The binder covered a surface made mostly of loops, where prolines and isoleucines lie among charged side chains, on a putative tRNA (cytidine(34)-2'-O)-methyltransferase from a Cloacimonadota bacterium. All structures and effects on binding described here came from prediction, not laboratory measurement.

Target sequence: MEKIQIALIEPEIPGNTGSIARTCVATDTFLTIVGPIPFDISDKQVRRAGLDYWPHLRHEYLNSFEEFLKKYQNRRLILTSARLGENYSDFKFQKGDILLMGKETMGIEKGFLHSGKHPVVHLPMWGETRSLNLANASTVFLYEAYRQLGFGV

Starting 90-residue minibinder: EDEDEDEDEDEYWKEKEKKFKEEYKKMAKKFKKYLKKNPNIKEILKELKEKAEGKFGDDYEKLSPKERFLKFWARLKPFYYLYNKIFKNQ

This is the structural model for those sequences.
Amino acid sequence: MEKIQIALIEPEIPGNTGSIARTCVATDTFLTIVGPIPFDISDKQVRRAGLDYWPHLRHEYLNSFEEFLKKYQNRRLILTSARLGENYSDFKFQKGDILLMGKETMGIEKGFLHSGKHPVVHLPMWGETRSLNLANASTVFLYEAYRQLGFGV
Amino acid sequence: EDEDEDEDEDEYWKEKEKKFKEEYKKMAKKFKKYLKKNPNIKEILKELKEKAEGKFGDDYEKLSPKERFLKFWARLKPFYYLYNKIFKNQ
């Protein structure tokens, strides 16, 4: 697999996951959802955000972050943060990168984020907010990666 | 996410909390049976159960149903994690 992949680590708000799924269908991006999570595909808010696109979604569910790390131990993981790491527009994405998005309430676990083992990127923010909506941030990251690597390929 | 477009969002989150309280009860029963033959997890299970069933502070009543559910879920998540590890055998 040479395309960008996105992984949601323990997402908490079903509407965001549904919206991200729609973006993934639009860009032919493989979506990994890493549990435990407090909803499933039948959830009303997931269906409302992405019902028509769900049959076209290439995706998987993994039961834990430990399982995710084991499965993808040979892939480059790009961690996201509200504040840490490089400005996303300066970061050079590569084919096969997996973009990791953290949970809405806390982002990616701090110990993992600070481990120094993986690149970290952020979206610059110069207004009065501390973070962006998970689905909005995911879309911006994905489209920048595809801008660098080529749309449609 | 700051979505205000769902007309019954509060009721959605209240019902979700009710569903997960019932699921917790079912999982707790399953752990009780498992513990009889597998006492090595007794202390970990006790700690997780105390967290899941503990009372919230005074400010909990001031939170929205969504905020309440997310705090409840944070307490429940380690319990779900252990449950999946033991009973899903994955």
């Amino acid at each position: 697999m040479e395309k960008i992949q996105i992984a949601l680590i323990e997402p908490e708000i079903p509407g965001n996951t549904g919206s991200i799924a729609r973006t993934c269908v639009a860009t032919d991006t493989f979506l990994t959802i890493v549990g435990p999570i407090p909803f499933d595909i039948s959830d009303k808010q997931v269906r409302r955000a992405g019902l028509d696109y769900w049959p076209h979604l290439r995706h998987e569910y993994l039961n834990s972050f430990e399982e995710f790390l084991k499965k993808y131990q040979n892939r480059r993981l790009i961690l996201t943060s509200a504040r840490l790491g490089e400005n996303y527009s300066d970061f050079k994405f590569q084919k096969g990168d997996i973009l990791l998005m953290g949970k809405e309430t806390m982002g990616i676990e701090k110990g993992f984020l600070h481990s120094g083992k993986h690149p970290v990127v952020h979206l610059p923010m110069w207004g009065e907010t501390r973070s962006l909506n998970l689905a909005n941030a995911s879309t911006v990251f994905l489209y920048e990666a595809y801008r660098q690597l080529g749309f449609g390929v | 996410e700051d979505e205000d477009e769902d007309e019954d969002e509060d009721e959605y989150w209240k019902e979700k909390e009710k569903k997960f309280k019932e699921e917790y009860k079912k999982m707790a029963k399953k752990f009780k049976k498992y513990l009889k033959k597998n006492p090595n997890i007794k202390e970990i299970l006790k700690e997780l159960k105390e967290k899941a069933e503990g009372k919230f502070g005074d400010d909990y009543e001031k939170l929205s149903p969504k905020e309440r559910f997310l705090k409840f879920w944070a307490r429940l998540k380690p319990f779900y994690y252990l449950y999946n590890k033991i009973f899903k055998n994955q």

The binder's first helix lay against target Pro38, Asp43 and Gln45, and its fourth against target Glu10, Ile13 and Pro36 to Pro38. Each mutant was made from the best design so far, called the parent. Residues belong to the binder unless marked as the target's.

## Mutant 1

Arginine went in place of Tyr81, which rested on target Pro36 and Ser64, and leucine in place of Lys88, which had no stable contact. Predicted binding improved, and this became the parent. Arg81 kept the proline contact and formed a salt bridge with target Glu10, while Leu88 grazed target Asn63. Lys77 also gained a bridge to target Glu12, and Asn84 a hydrogen bond to the target's Asn63 backbone. Positive charge probably suited this acidic patch, though neither replacement was tested alone.

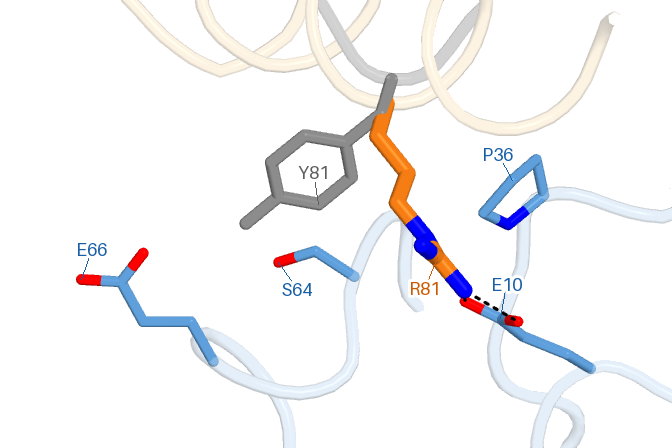
Arginine (orange) in place of Tyr81 (gray), with target Glu10, Pro36, Ser64 and Glu66 (blue). Each close-up shows one of several predicted models, with close polar atoms joined by dashes; only those that persist from model to model count as bonds in the text.

## Mutant 2

Glutamate went in place of Tyr12, which hydrogen-bonded to target Asp43 and lay against target Gln45, and isoleucine in place of Phe20, which covered target Pro38. Together they yielded a far looser predicted binder. No reliable pose emerged, but a carboxylate near the target's aspartate may have been repelled.

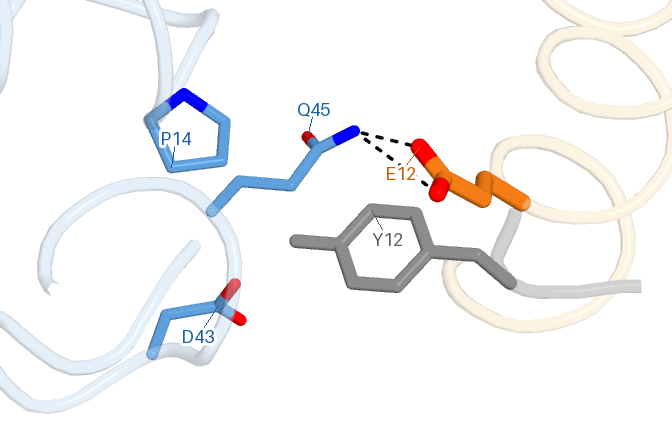
Glutamate in place of Tyr12, with target Pro14, Asp43 and Gln45.

## Mutant 3

Arginine went in place of Lys16, which bonded to target Asp43 and the target's Pro38 backbone, and glutamate in place of Arg81, a partner of target Glu10. Aspartate in place of Glu5 and alanine in place of Glu7 altered residues without lasting contacts. Modelled binding was much worse. Although Asp5 paired with target Arg48, Arg16 lost the backbone bond and Glu81 faced target Glu10, plausibly turning attraction into repulsion.

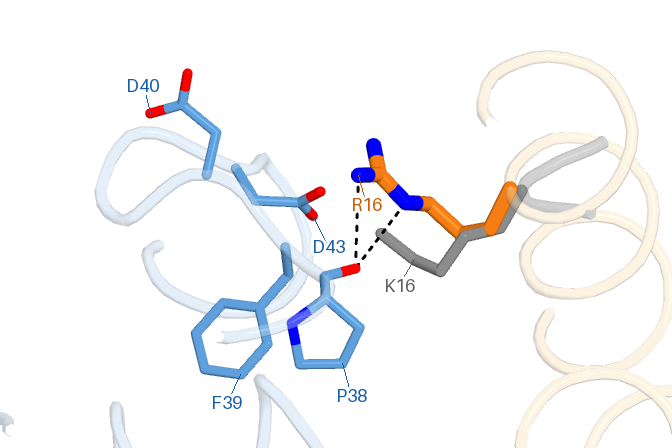
Arginine in place of Lys16, with target Pro38, Phe39, Asp40 and Asp43.

## Mutant 4

Leucine in place of Lys16, the link to target Pro38 and Asp43, was evaluated alone and hurt predicted binding badly. Leu16 only brushed the proline, apparently giving up a salt bridge and a hydrogen bond for too little packing in this setting.

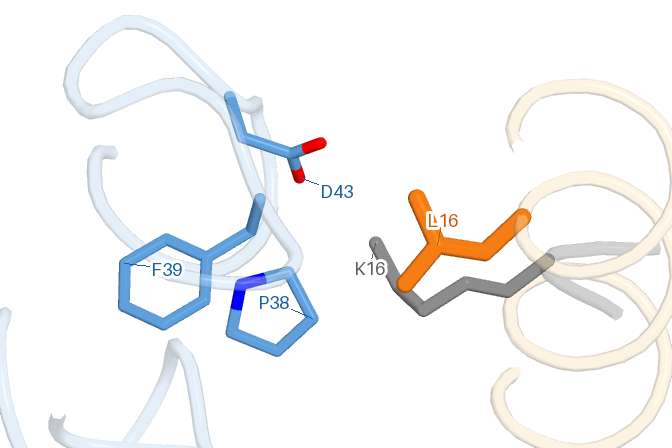
Leucine in place of Lys16, with target Pro38, Phe39 and Asp43.

## Mutant 5

Phenylalanine went in place of the same Lys16, and methionine in place of Leu70, which skimmed target Glu12 and Thr105. The change seemed to hurt greatly in the prediction. The binder could not be placed with confidence, though losing lysine's polar bonds may have contributed.

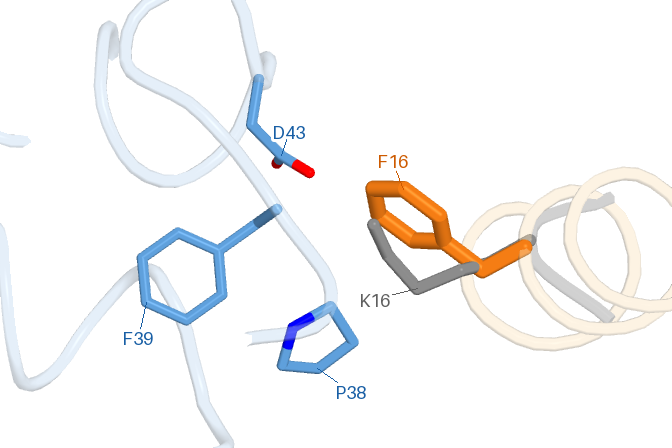
Phenylalanine in place of Lys16, overlaid on the parent's pose, with target Pro38, Phe39 and Asp43.

## Mutant 6

Asparagine went in place of Tyr12, which contacted target Asp43 and Gln45, and proline in place of Tyr80, which sat on target Pro36. Computed binding was severely impaired, leaving no dependable pose. Asparagine lacks tyrosine's reach, and proline may have distorted the fourth helix.

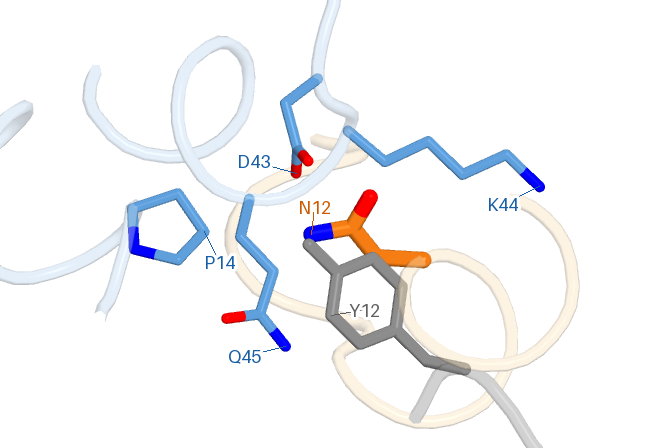
Asparagine in place of Tyr12, overlaid on the parent's pose, with target Pro14, Asp43, Lys44 and Gln45.

## Mutant 7

Aspartate went in place of Glu3, which had no regular partner, and methionine in place of Leu70, at the edge of target Glu12 and Thr105. The pair yielded a looser predicted binder. Met70 settled against target Glu12 and Ile13, while Lys77 came off target Pro36. These contacts did not clearly explain the decline.

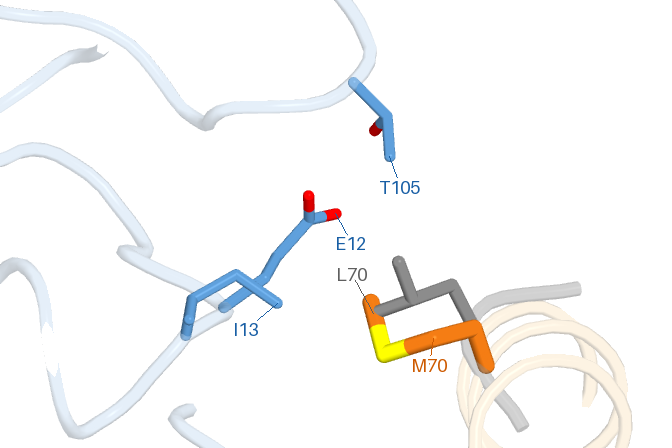
Methionine in place of Leu70, with target Glu12, Ile13 and Thr105.

## Mutant 8

Glutamine went in place of Glu9, which grazed target Gln45, and threonine in place of Tyr12, a partner of target Asp43. Predicted binding was far worse. Gln9 made only glancing contacts, Thr12 held none, and the binder shifted, with Lys16 losing its bond to the target backbone. Threonine was probably too short to stand in for the ring.

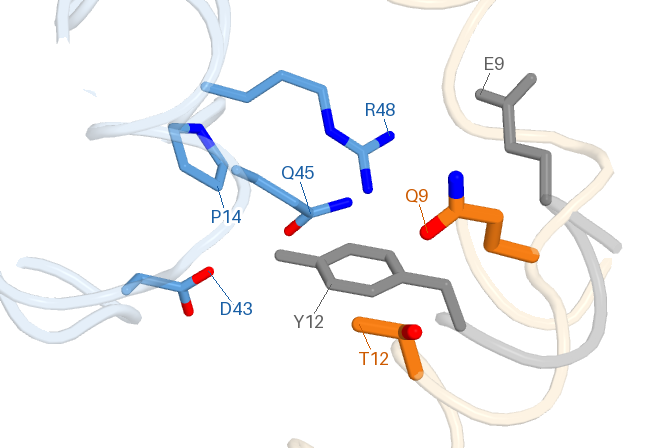
Threonine in place of Tyr12 and glutamine in place of Glu9, with target Pro14, Asp43, Gln45 and Arg48.

## Mutant 9

Tyrosine went in place of Lys77 and histidine in place of Arg81, both partners of target Glu10. With them came tryptophan in place of Phe20, on target Pro38, and glutamine in place of the unengaged Glu7. The set hurt modelled binding heavily. Tyr77 hydrogen-bonded to target Glu10 and Trp20 to the target's Pro38 backbone, but this apparently could not offset the salt bridges lost at positions 77 and 81.

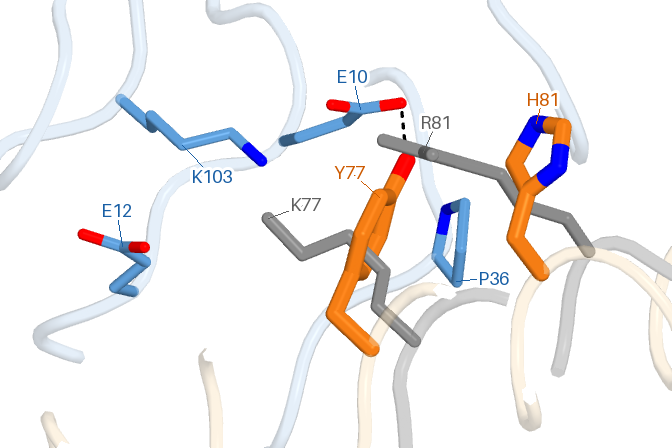
Tyrosine in place of Lys77 and histidine in place of Arg81, with target Glu10, Glu12, Pro36 and Lys103.

## Mutant 10

Phenylalanine went in place of Tyr12 and methionine in place of Arg81, partners of target Asp43 and Glu10 respectively. The change seemed to hurt predicted binding greatly. Phe12 lay against target Pro14 and Gln45, and Met81 against target Pro36, but neither could bond to a carboxylate, suggesting that packing alone was insufficient at one or both sites.

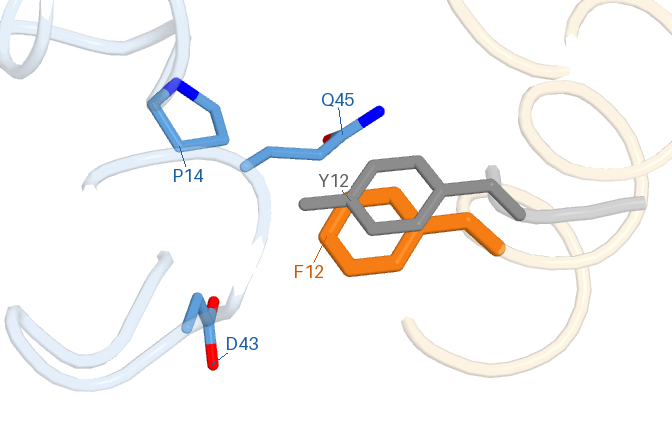
Phenylalanine in place of Tyr12, with target Pro14, Asp43 and Gln45.

## Mutant 11

Lysine went in place of Phe69, which pressed on target Pro38. Computed binding was sharply impaired, and the pose became uncertain. A flexible, charged chain was probably a poor substitute for an aromatic face against the proline ring.

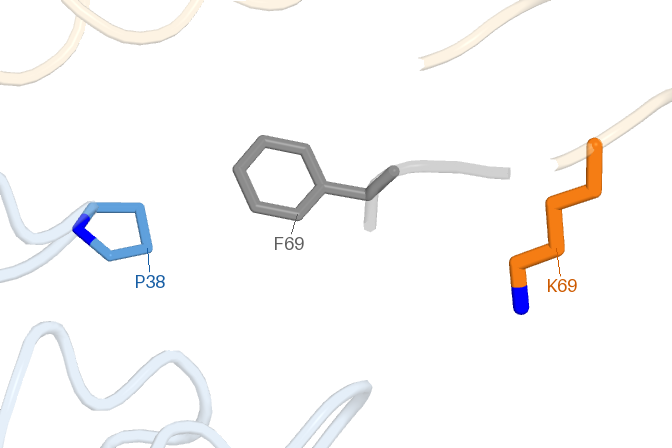
Lysine in place of Phe69, overlaid on the parent's pose, with target Pro38.

## Mutant 12

Tyrosine went in place of Trp13, which lightly touched target Glu12, Pro14 and Gln45. Lysines in place of Glu22 and Glu23, and isoleucine in place of Leu76, altered residues without stable contacts. This yielded a binder predicted to be about equivalent to the parent, which was kept. Tyr13 skimmed target Ile13 and Pro14 and the others stayed unengaged, presumably sparing the main interface.

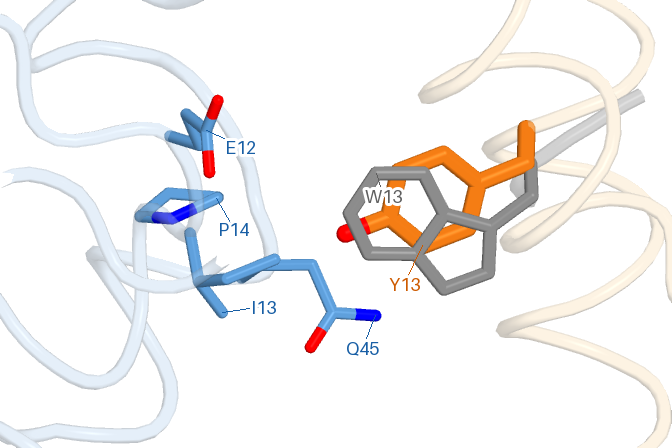
Tyrosine in place of Trp13, with target Glu12, Ile13, Pro14 and Gln45.

## Mutant 13

Glutamine went in place of Glu5, which had no steady partner, and aspartate in place of Tyr80, on target Pro36. Predicted binding was much worse, with no trustworthy pose. A small, charged side chain likely could not cover the nonpolar proline.

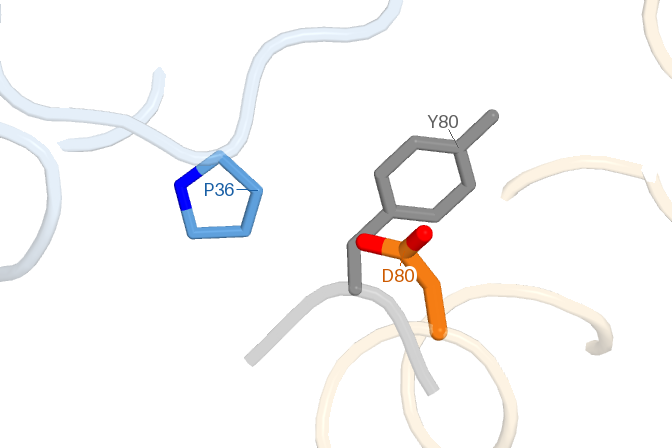
Aspartate in place of Tyr80, with target Pro36.

## Mutant 14

Arginine was evaluated in place of Lys77, which bridged target Glu10 and Glu12 and touched target Pro36. It helped predicted binding and was carried forward. Arg77 paired with target Glu12 and lay against target Glu10 and Lys103, despite the latter's like charge. Its broad guanidinium group may have fitted this patch better, and Arg81 also gained a bridge to target Glu109.

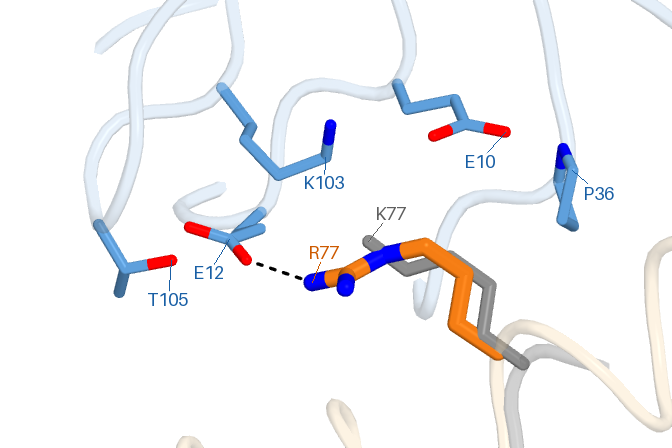
Arginine in place of Lys77, with target Glu10, Glu12, Pro36, Lys103 and Thr105.

## Mutant 15

Tyrosine went in place of Trp73, which spanned target Pro36, Ile37 and Pro38, and lysine in place of Arg77, beside the target glutamates. The change seemed to hurt modelled binding severely. Lys77 bridged target Glu10 and Glu12 again, while Tyr73 hydrogen-bonded to the target's Pro36 backbone but packed only against target Pro38. The smaller ring probably added to the cost of undoing the previous gain.

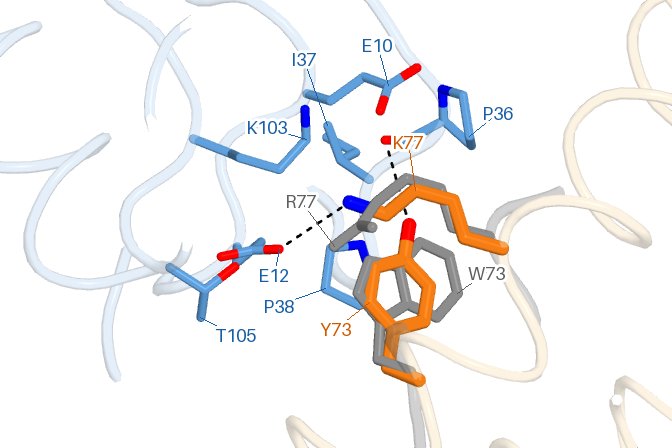
Lysine in place of Arg77 and tyrosine in place of Trp73, with target Glu10, Glu12 and Pro36 to Pro38.

## Mutant 16

Leucine went in place of Lys16, which bonded to target Pro38 and Asp43, and asparagine in place of Phe20, on target Pro38. Arginine went in place of the unengaged Glu23, and phenylalanine in place of Tyr80, on target Pro36. Predicted binding improved, and all four entered the parent.

Leu16 packed against target Phe39, and Phe80 stayed on target Pro36. Asn20 and Arg23 hydrogen-bonded to the target backbone at Pro38 and Ile37 respectively. Leucine alone had been harmful in mutant 4, so its neighbours may have accommodated it by taking over lysine's hold on the loop backbone.

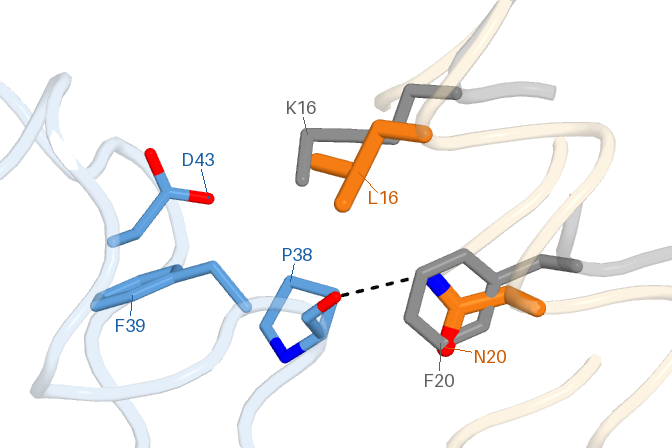
Leucine in place of Lys16 and asparagine in place of Phe20, with target Pro38, Phe39 and Asp43.

## Mutant 17

Tryptophan went in place of Asn20, threonine in place of Arg81 and arginine in place of Leu88, partners of target Pro38, Glu10 and Asn63 respectively. Methionine went in place of the unengaged Lys85. These yielded a far looser predicted binder. Trp20 kept the backbone bond, but Arg23 and Asn84 lost theirs, Leu16 left target Phe39, and Arg88 found no partner. Losing the salt bridge at position 81 probably contributed too.

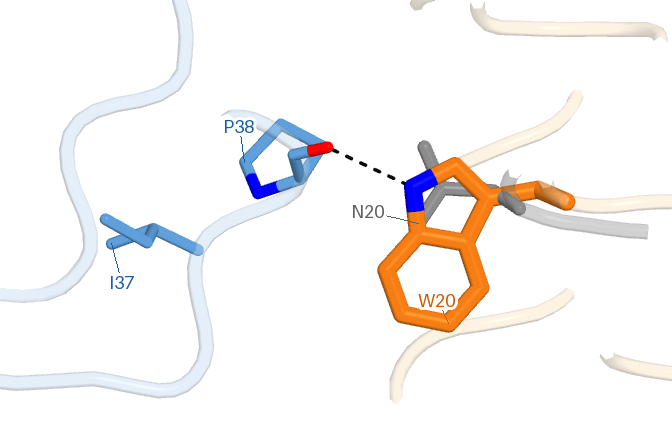
Tryptophan in place of Asn20, with target Ile37 and Pro38.

## The final design

Mutant 16 was the best overall, with predicted binding far better than the starting design's. It carried Leu16, Asn20, Arg23, Arg77, Phe80, Arg81 and Leu88.

Final sequence: EDEDEDEDEDEYWKELEKKNKERYKKMAKKFKKYLKKNPNIKEILKELKEKAEGKFGDDYEKLSPKERFLKFWARLRPFFRLYNKIFLNQ

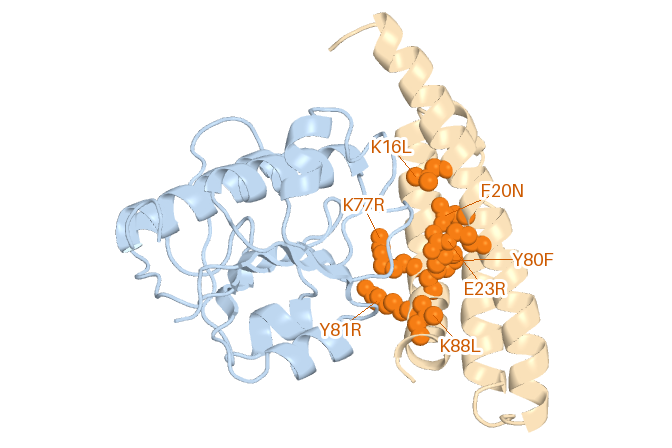
The final complex, with the target pale blue, the binder pale orange and side chains that differ from the start as orange spheres.

## What the target wants

The predictions favored aromatic cover for the target's Pro36 to Pro38 loop, from Phe69, Trp73 and a phenylalanine or tyrosine at position 80. They favored arginines at 77 and 81 facing the target's Glu10 and Glu12 patch, and tyrosine at 12, offering a ring for packing and a hydroxyl for target Asp43. The better designs also hydrogen-bonded to the target's loop backbone, through either Lys16 or the Asn20 and Arg23 that accompanied Leu16.

The predictions disfavored lysine at 69 and leucine at 16 without supporting changes. Mutants that removed Tyr12, the ring at 80 or the positive charge at 81 also fared poorly, though each carried other replacements. An added hydrogen bond did not ensure better predicted binding when salt bridges or aromatic packing were lost alongside it.